The target is a DUF1272 domain-containing protein from Pseudomonadota, possibly one domain of a longer chain. Its site is mostly loops, including Arg5, Glu9, His10, Tyr27, Leu40 and the stretch from Cys44 to Arg48, with Cys29 and Phe31 on strands.

Target sequence: MLEMRTSCEHCAKALPMGSEEAVICSYECTFCTECAAGPLQGQCPNCRGELVRRPRRVPKDAVD

The binder is a nanobody, starting as: QVQLQESGGGLVQPGGSLRLSCAASGTIDHLLRMGWYRQAPGKERELVASIYLIGMTEYAESVEGRFTISRDNVKNTLYLQMNSLKPEDTAMYYCRDFRHDSWGQGTQVTVSS

Structure prediction before any mutation:
Amino acid sequence: MLEMRTSCEHCAKALPMGSEEAVICSYECTFCTECAAGPLQGQCPNCRGELVRRPRRVPKDAVD
Amino acid sequence: QVQLQESGGGLVQPGGSLRLSCAASGTIDHLLRMGWYRQAPGKERELVASIYLIGMTEYAESVEGRFTISRDNVKNTLYLQMNSLKPEDTAMYYCRDFRHDSWGQGTQVTVSS
Repeated sequence: MLEMRTSCEHCAKALPMGSEEAVICSYECTFCTECAAGPLQGQCPNCRGELVRRPRRVPKDAVD
Repeated sequence: QVQLQESGGGLVQPGGSLRLSCAASGTIDHLLRMGWYRQAPGKERELVASIYLIGMTEYAESVEGRFTISRDNVKNTLYLQMNSLKPEDTAMYYCRDFRHDSWGQGTQVTVSS
């Protein structure tokens, strides 16, 4: 299951499961888009891998 | 669970040096970003330095050039080399594992003439 961390691991900005501002690496380290574009320069500082947009989690009752 | 134990604090004169260590134990399979925080009496805990697994570092402006964070990924130990210490560096220093939001008990650093 995709891990939905709720804060940026660099700046601590809140990243609720519905946020459009979360990016992840393949190991699911989680950052905000501002940190990814700024200090992280598009690269995970733990694995050097790419940072991609985290899918928003849609609540189960909202899917119906 | 990750347990963190700081050591190396003490009393030093201005201009002196200390090296802090933080030993991690327990379930330590993903110690990614780690860092040092400090808290002076009556103030909020503030980030002093952090280091990521691949060695990217960040420092508070007030300590840049004087403090050096490093880590030994084999021993799972975090270090803070503190040089040119000033009275305003006086604080309780805490080790943090960011992924698990784990904190050590702290080690006191006191810089006074």

Both chains are numbered sequentially, without an antibody scheme. All structures and binding outcomes here are computed predictions, with no affinity measurements behind them. Each candidate carries substitutions in the nanobody and is compared with the reference, the best design so far. Positions 28 to 33 lie in CDR1, 52 to 58 in CDR2, and 99 and 100 in CDR3.

## Candidate 1

Leu32 to Gln with Arg33 to Ser is predicted to impair binding. In the reference, Leu32 rests against target Asn46, and Arg33 hydrogen-bonds to the backbone of target Glu9 and His10. Serine is probably too short for those bonds, but the candidate has no reliable pose and either change could be responsible.

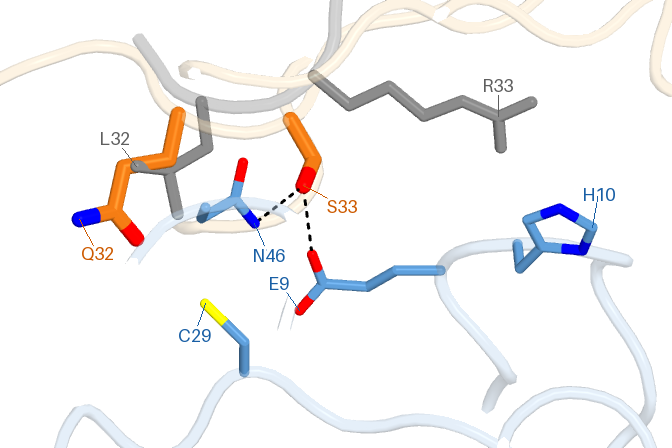
Arg33 to Ser and Leu32 to Gln near target Glu9, His10 and Asn46, with old side chains gray, new ones orange and target residues blue. Only one of the repeated predictions is pictured each time, with dashes for its possible hydrogen bonds; the text follows the consensus of the predictions, so the two can differ.

## Candidate 2

Tyr52 to Leu, Leu53 to Phe, Glu58 to Asp and Arg99 to Ile together rank far lower. The original Tyr52 and Glu58 hydrogen-bond to target His10, Leu53 lies against target Asn46, and Arg99 forms a salt bridge with target Glu9. With several contacts disturbed and the placement uncertain, no single cause stands out.

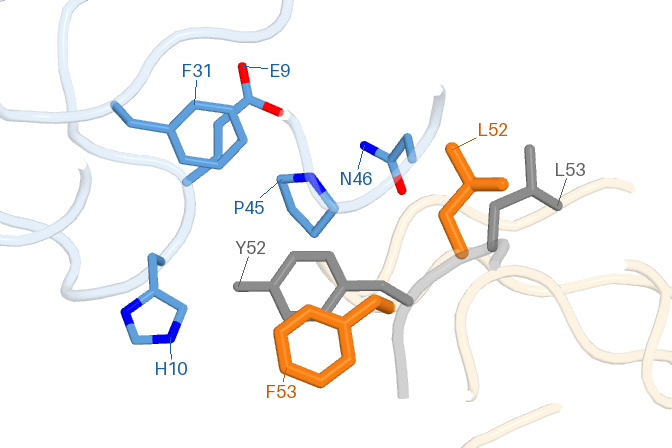
Tyr52 to Leu and Leu53 to Phe beside target His10, Pro45 and Asn46.

## Candidate 3

Changing Tyr52 to Ile and Glu58 to Ser is predicted to impair binding severely. This removes both side chains that hydrogen-bond to target His10, including the ring that covers target Pro45. No dependable pose emerges, perhaps because the smaller replacements leave that patch unfilled.

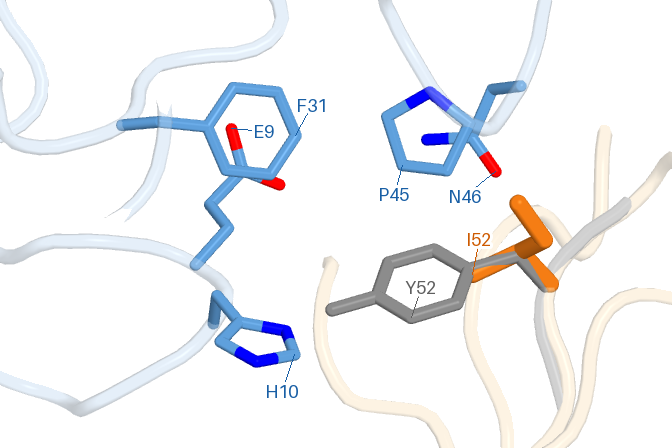
Tyr52 to Ile, laid onto the reference pose, near target His10, Phe31 and Pro45.

## Candidate 4

Arg33 to Leu, on its own, ranks lower. Leucine's side chain cannot donate hydrogen bonds to the backbone of target Glu9 and His10. Although the new pose is uncertain, this suggests that the position needs a long, polar donor.

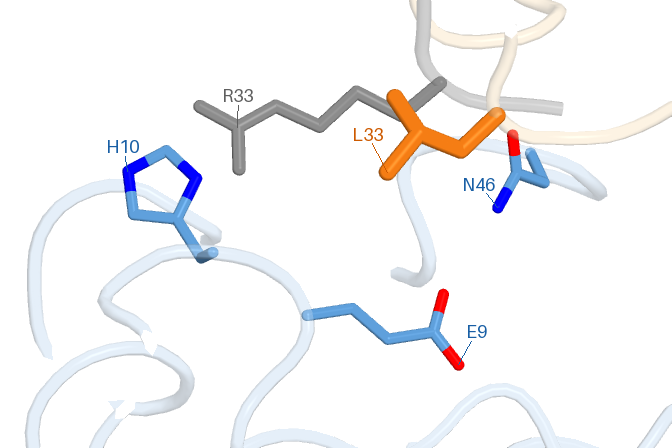
Arg33 to Leu near target Glu9 and His10.

## Candidate 5

Leu32 to Phe with Tyr52 to Phe is predicted to improve binding, and becomes the reference. Phe32 keeps target Asn46 and extends to Tyr27 and Cys29. Phe52 gives up the hydrogen bond to target His10 but still lies against His10 and Pro45, adding Phe31. Binder Arg99 trades its salt bridge for a bond to the backbone of target Tyr27. Broader nonpolar packing plausibly explains the gain, though the two rings are not tested separately.

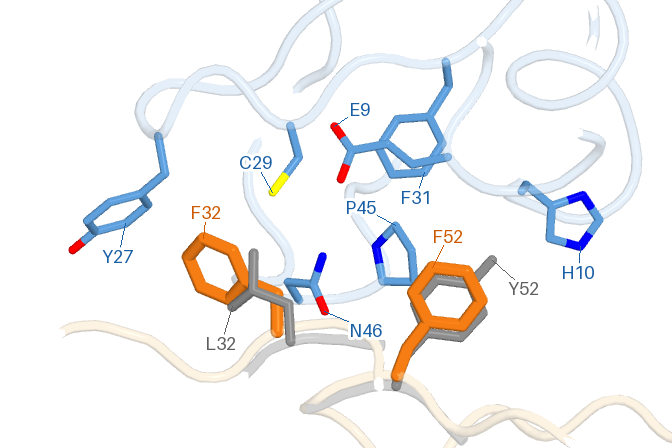
Tyr52 to Phe and Leu32 to Phe among target His10, Tyr27, Cys29, Phe31, Pro45 and Asn46.

## Candidate 6

The combination of Phe32 to Tyr, Phe52 to Tyr, Leu53 to Ile and Glu58 to Asp ranks lower. Tyr32 loses target Tyr27, while Tyr52 regains the bond to target His10 but loses Phe31. Ile53 preserves the old contacts, and Asp58 only grazes target His10. The Arg99 salt bridge also returns, so the recovered polar contacts seem not to repay the lost packing.

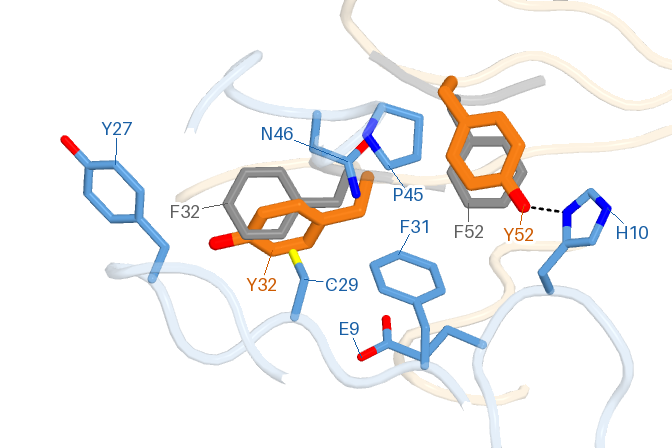
Phe52 to Tyr and Phe32 to Tyr near target His10, Tyr27, Phe31 and Asn46.

## Candidate 7

Arg33 to Asn, Ile54 to Tyr, Glu58 to Met and Arg99 to Val are predicted to impair binding sharply. In the reference, Ile54 bonds backbone to backbone with target Pro45 and nestles against Pro45, Asn46 and Arg48. Tyrosine may crowd that loop, but both interface arginines are also gone, and no trustworthy pose separates these effects.

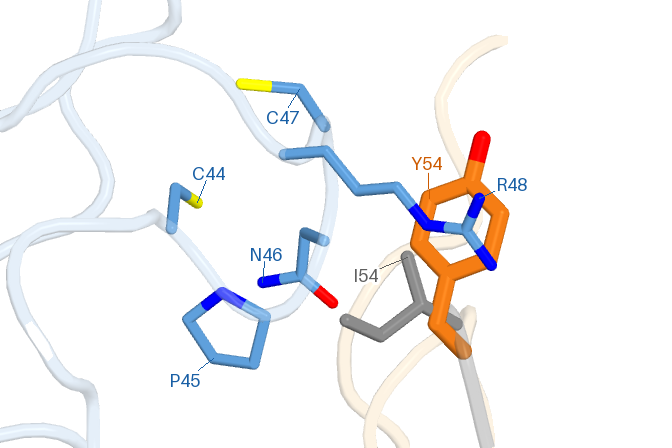
Ile54 to Tyr beside target Pro45, Asn46 and Arg48.

## Candidate 8

With Glu58 to Tyr and Arg99 to His, the ranking is essentially unchanged. Tyr58 loses target His10 and finds no lasting partner. His99 drops the bond to target Tyr27, but keeps the backbone bond to target Arg5 and adds another hydrogen bond there, without arginine's full positive charge. Gains and losses may cancel, and the reference stays.

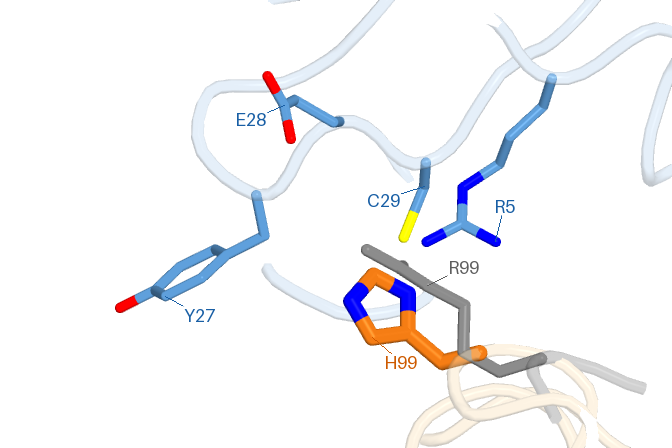
Arg99 to His near target Arg5 and Tyr27.

## Candidate 9

Phe32 to His, Leu53 to Val, Ile54 to Leu and Glu58 to Asp leave predicted binding about level. Val53 and Leu54 retain their backbone bonds and packing on the target's Pro45 loop. His32 only brushes target Cys29 and Asn46, and Asp58 loses target His10. The contacts do not explain why these losses cost so little. The reference is kept.

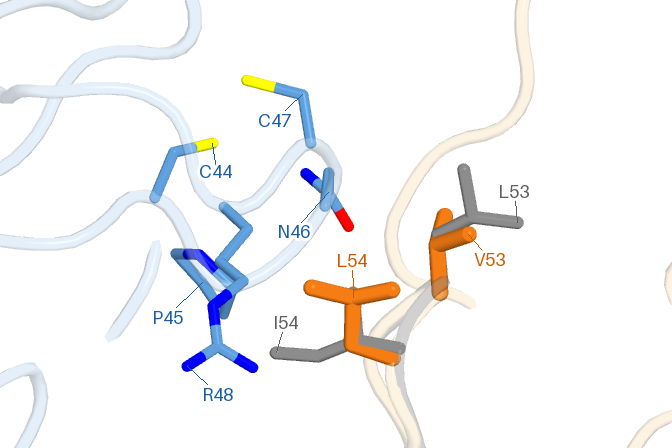
Ile54 to Leu and Leu53 to Val along target Pro45, Asn46 and Arg48.

## Candidate 10

The single substitution Leu53 to Arg ranks higher and is carried forward. Arginine makes the same backbone bond and packing with target Asn46 as leucine did, and neighbouring binder Phe52 now also meets target Glu9. The gain belongs to Arg53, but its own contacts do not show why.

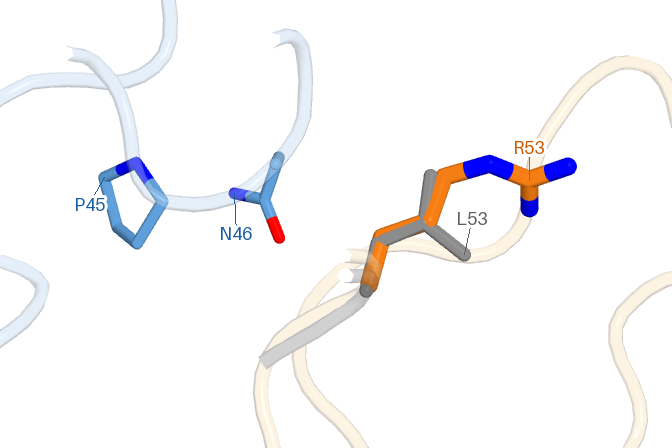
Leu53 to Arg beside target Pro45 and Asn46.

## Candidate 11

Phe32 to Tyr, Phe52 to Met, Ile54 to Thr and Arg99 to Leu rank much lower as a set. They alter the residues covering target Tyr27, Phe31, Pro45 and Arg5 all at once, and the candidate cannot be placed with confidence. Flexible methionine may be a poor stand-in for the flat ring at 52.

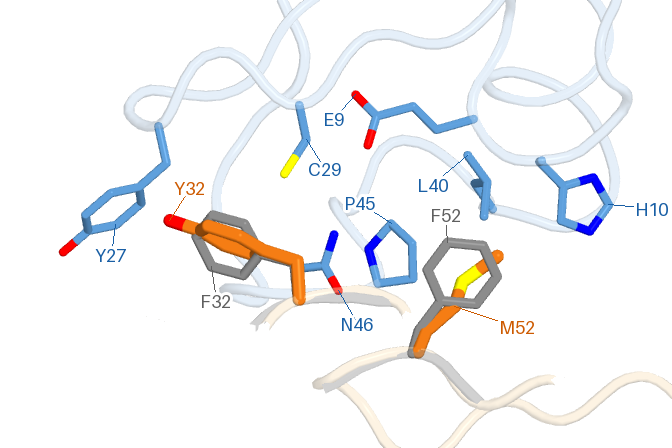
Phe32 to Tyr and Phe52 to Met, laid onto the reference pose, near target His10, Tyr27, Pro45 and Asn46.

## Candidate 12

Ile28 to Thr, Phe32 to Trp, Glu58 to Val and His100 to Arg are together predicted to improve binding, giving a new reference. Trp32 keeps target Tyr27 and Asn46 and exchanges Cys29 for Cys47, while binder Phe52 gains target Asn46. Val58 gives up the hydrogen bond to target His10. Binder positions 28 and 100 make no consistent contact before or after. The larger ring is a plausible contributor, but it is not isolated.

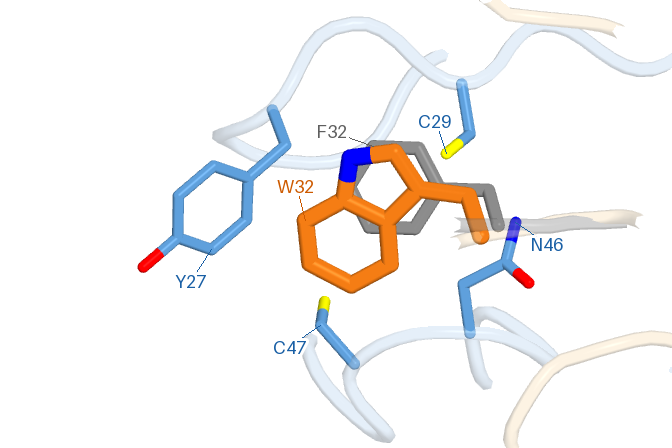
Phe32 to Trp among target Tyr27, Cys29, Asn46 and Cys47.

## Candidate 13

Predicted binding is greatly impaired by Trp32 to Leu with Phe52 to Arg. Both rings that flank target Asn46 disappear, and no credible pose remains. Leucine offers less surface, and charged arginine probably suits the patch around target Phe31 and Pro45 poorly.

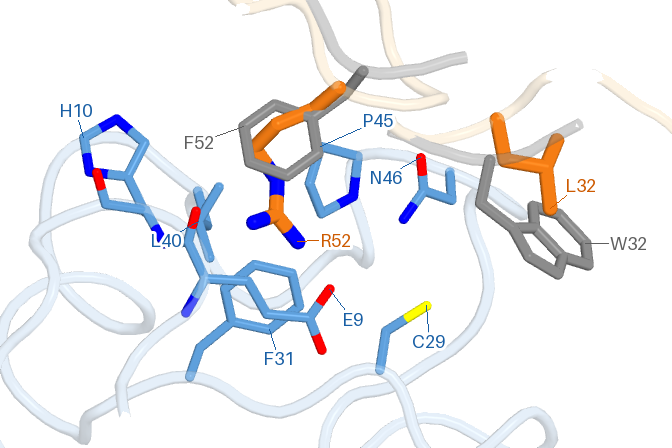
Phe52 to Arg and Trp32 to Leu, laid onto the reference pose, near target His10, Phe31, Pro45 and Asn46.

## Candidate 14

Arg99 to Asn alone ranks far lower. Arginine lies along target Arg5, despite their like charges, and bonds to the backbone of target Tyr27. Asparagine hardly reaches Arg5 and loses that bond. New packing by binder His30 on target Tyr27 and binder Trp32 on target Cys29 does not compensate. Reach appears to matter more here than relieving charge repulsion.

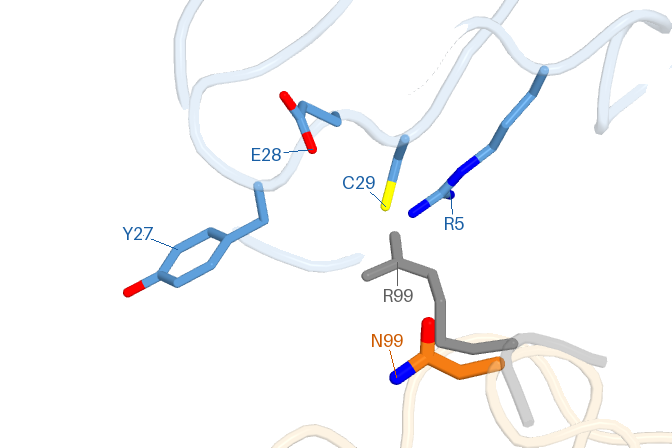
Arg99 to Asn near target Arg5 and Tyr27.

## Candidate 15

Arg33 to Lys makes little difference to predicted binding. Lysine keeps the hydrogen bond to the backbone of target Glu9, consistent with a need for a long, positively charged donor. The reference retains arginine.

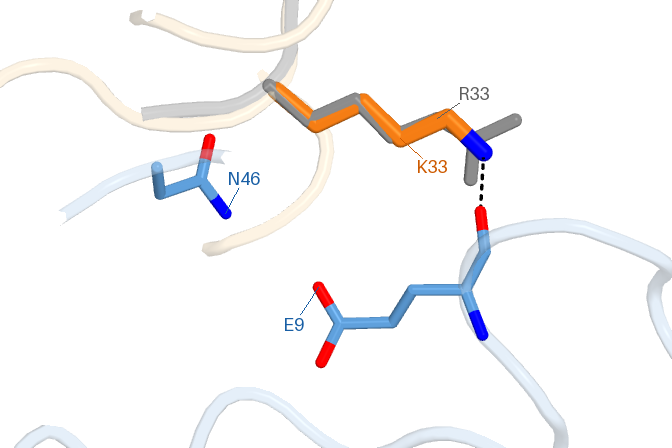
Arg33 to Lys near target Glu9 and Asn46.

## Candidate 16

A candidate with Trp32 to Phe, Phe52 to Tyr, Arg53 to Phe and Val58 to Asp ranks far lower. Phe32 swaps target Cys47 for Cys29. Tyr52 bonds to target His10 but loses Glu9, Phe31 and Asn46. Phe53 keeps target Asn46, and Asp58 has no stable partner. Reduced packing at 52 and the loss of Arg53 may both contribute.

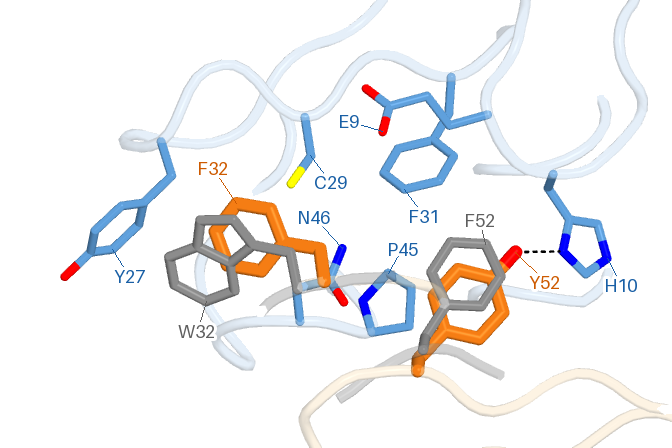
Phe52 to Tyr and Trp32 to Phe among target His10, Tyr27, Phe31, Pro45 and Asn46.

## Candidate 17

Trp32 to Tyr with Arg53 to Leu is predicted to impair binding heavily. Tyr32 loses target Tyr27 and Cys47, settling on Cys29 and Asn46, while Leu53 keeps the same contacts as arginine. Binder Phe52 loses target Asn46, and binder Arg99 leaves target Tyr27 for the Glu9 salt bridge. Undoing the favorable Arg53 probably adds to the cost of the smaller ring.

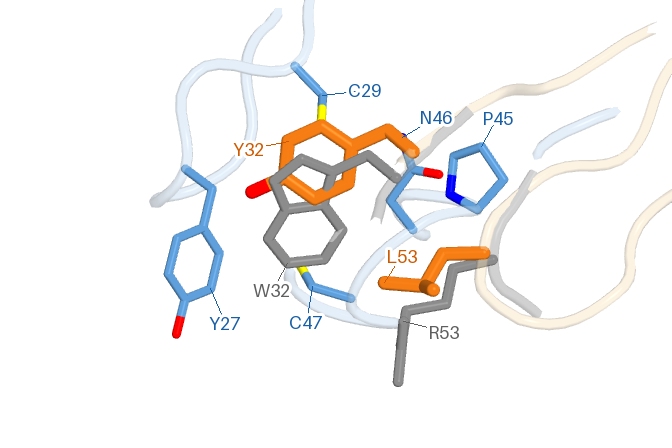
Trp32 to Tyr and Arg53 to Leu near target Tyr27, Asn46 and Cys47.

## Final design

Candidate 12 is the best overall, ranking far higher than the start with a confidently modelled interface. It carries Ile28 to Thr, Leu32 to Trp, Tyr52 to Phe, Leu53 to Arg, Glu58 to Val and His100 to Arg.

Final sequence: QVQLQESGGGLVQPGGSLRLSCAASGTTDHLWRMGWYRQAPGKERELVASIFRIGMTVYAESVEGRFTISRDNVKNTLYLQMNSLKPEDTAMYYCRDFRRDSWGQGTQVTVSS

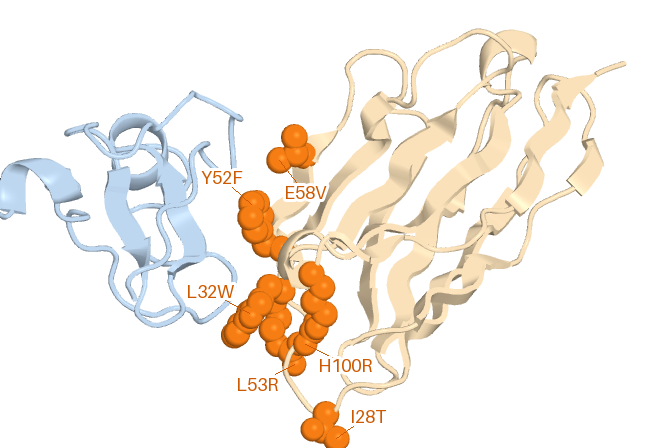
The final complex, with the target pale blue, the binder pale orange and side chains that differ from the start as orange spheres.

## What the target wants

The predictions favor two aromatic rings on either side of target Asn46: binder Trp32, reaching target Tyr27 and Cys47, and binder Phe52, covering target Glu9, His10, Phe31 and Pro45. Binder positions 53 and 54 hold the target's Pro45 loop through backbone bonds, with arginine preferred over leucine at 53 and isoleucine or leucine accommodated at 54. Binder Met56 adds nonpolar contact with target Leu40 and Pro45.

Position 33 favors arginine or lysine, which reach the backbone of target Glu9. Position 99 favors arginine, spanning target Arg5 and Tyr27, with histidine tolerated in one pairing. The hydrogen bond from binder position 58 to target His10 appears dispensable.

The predictions argue against leucine at 33 and asparagine at 99, each unfavorable alone. Introducing tyrosine at 32, restoring it at 52, or placing a nonaromatic residue at 52 or an aliphatic one at 99 also looks best avoided, although that evidence comes only from combined substitutions.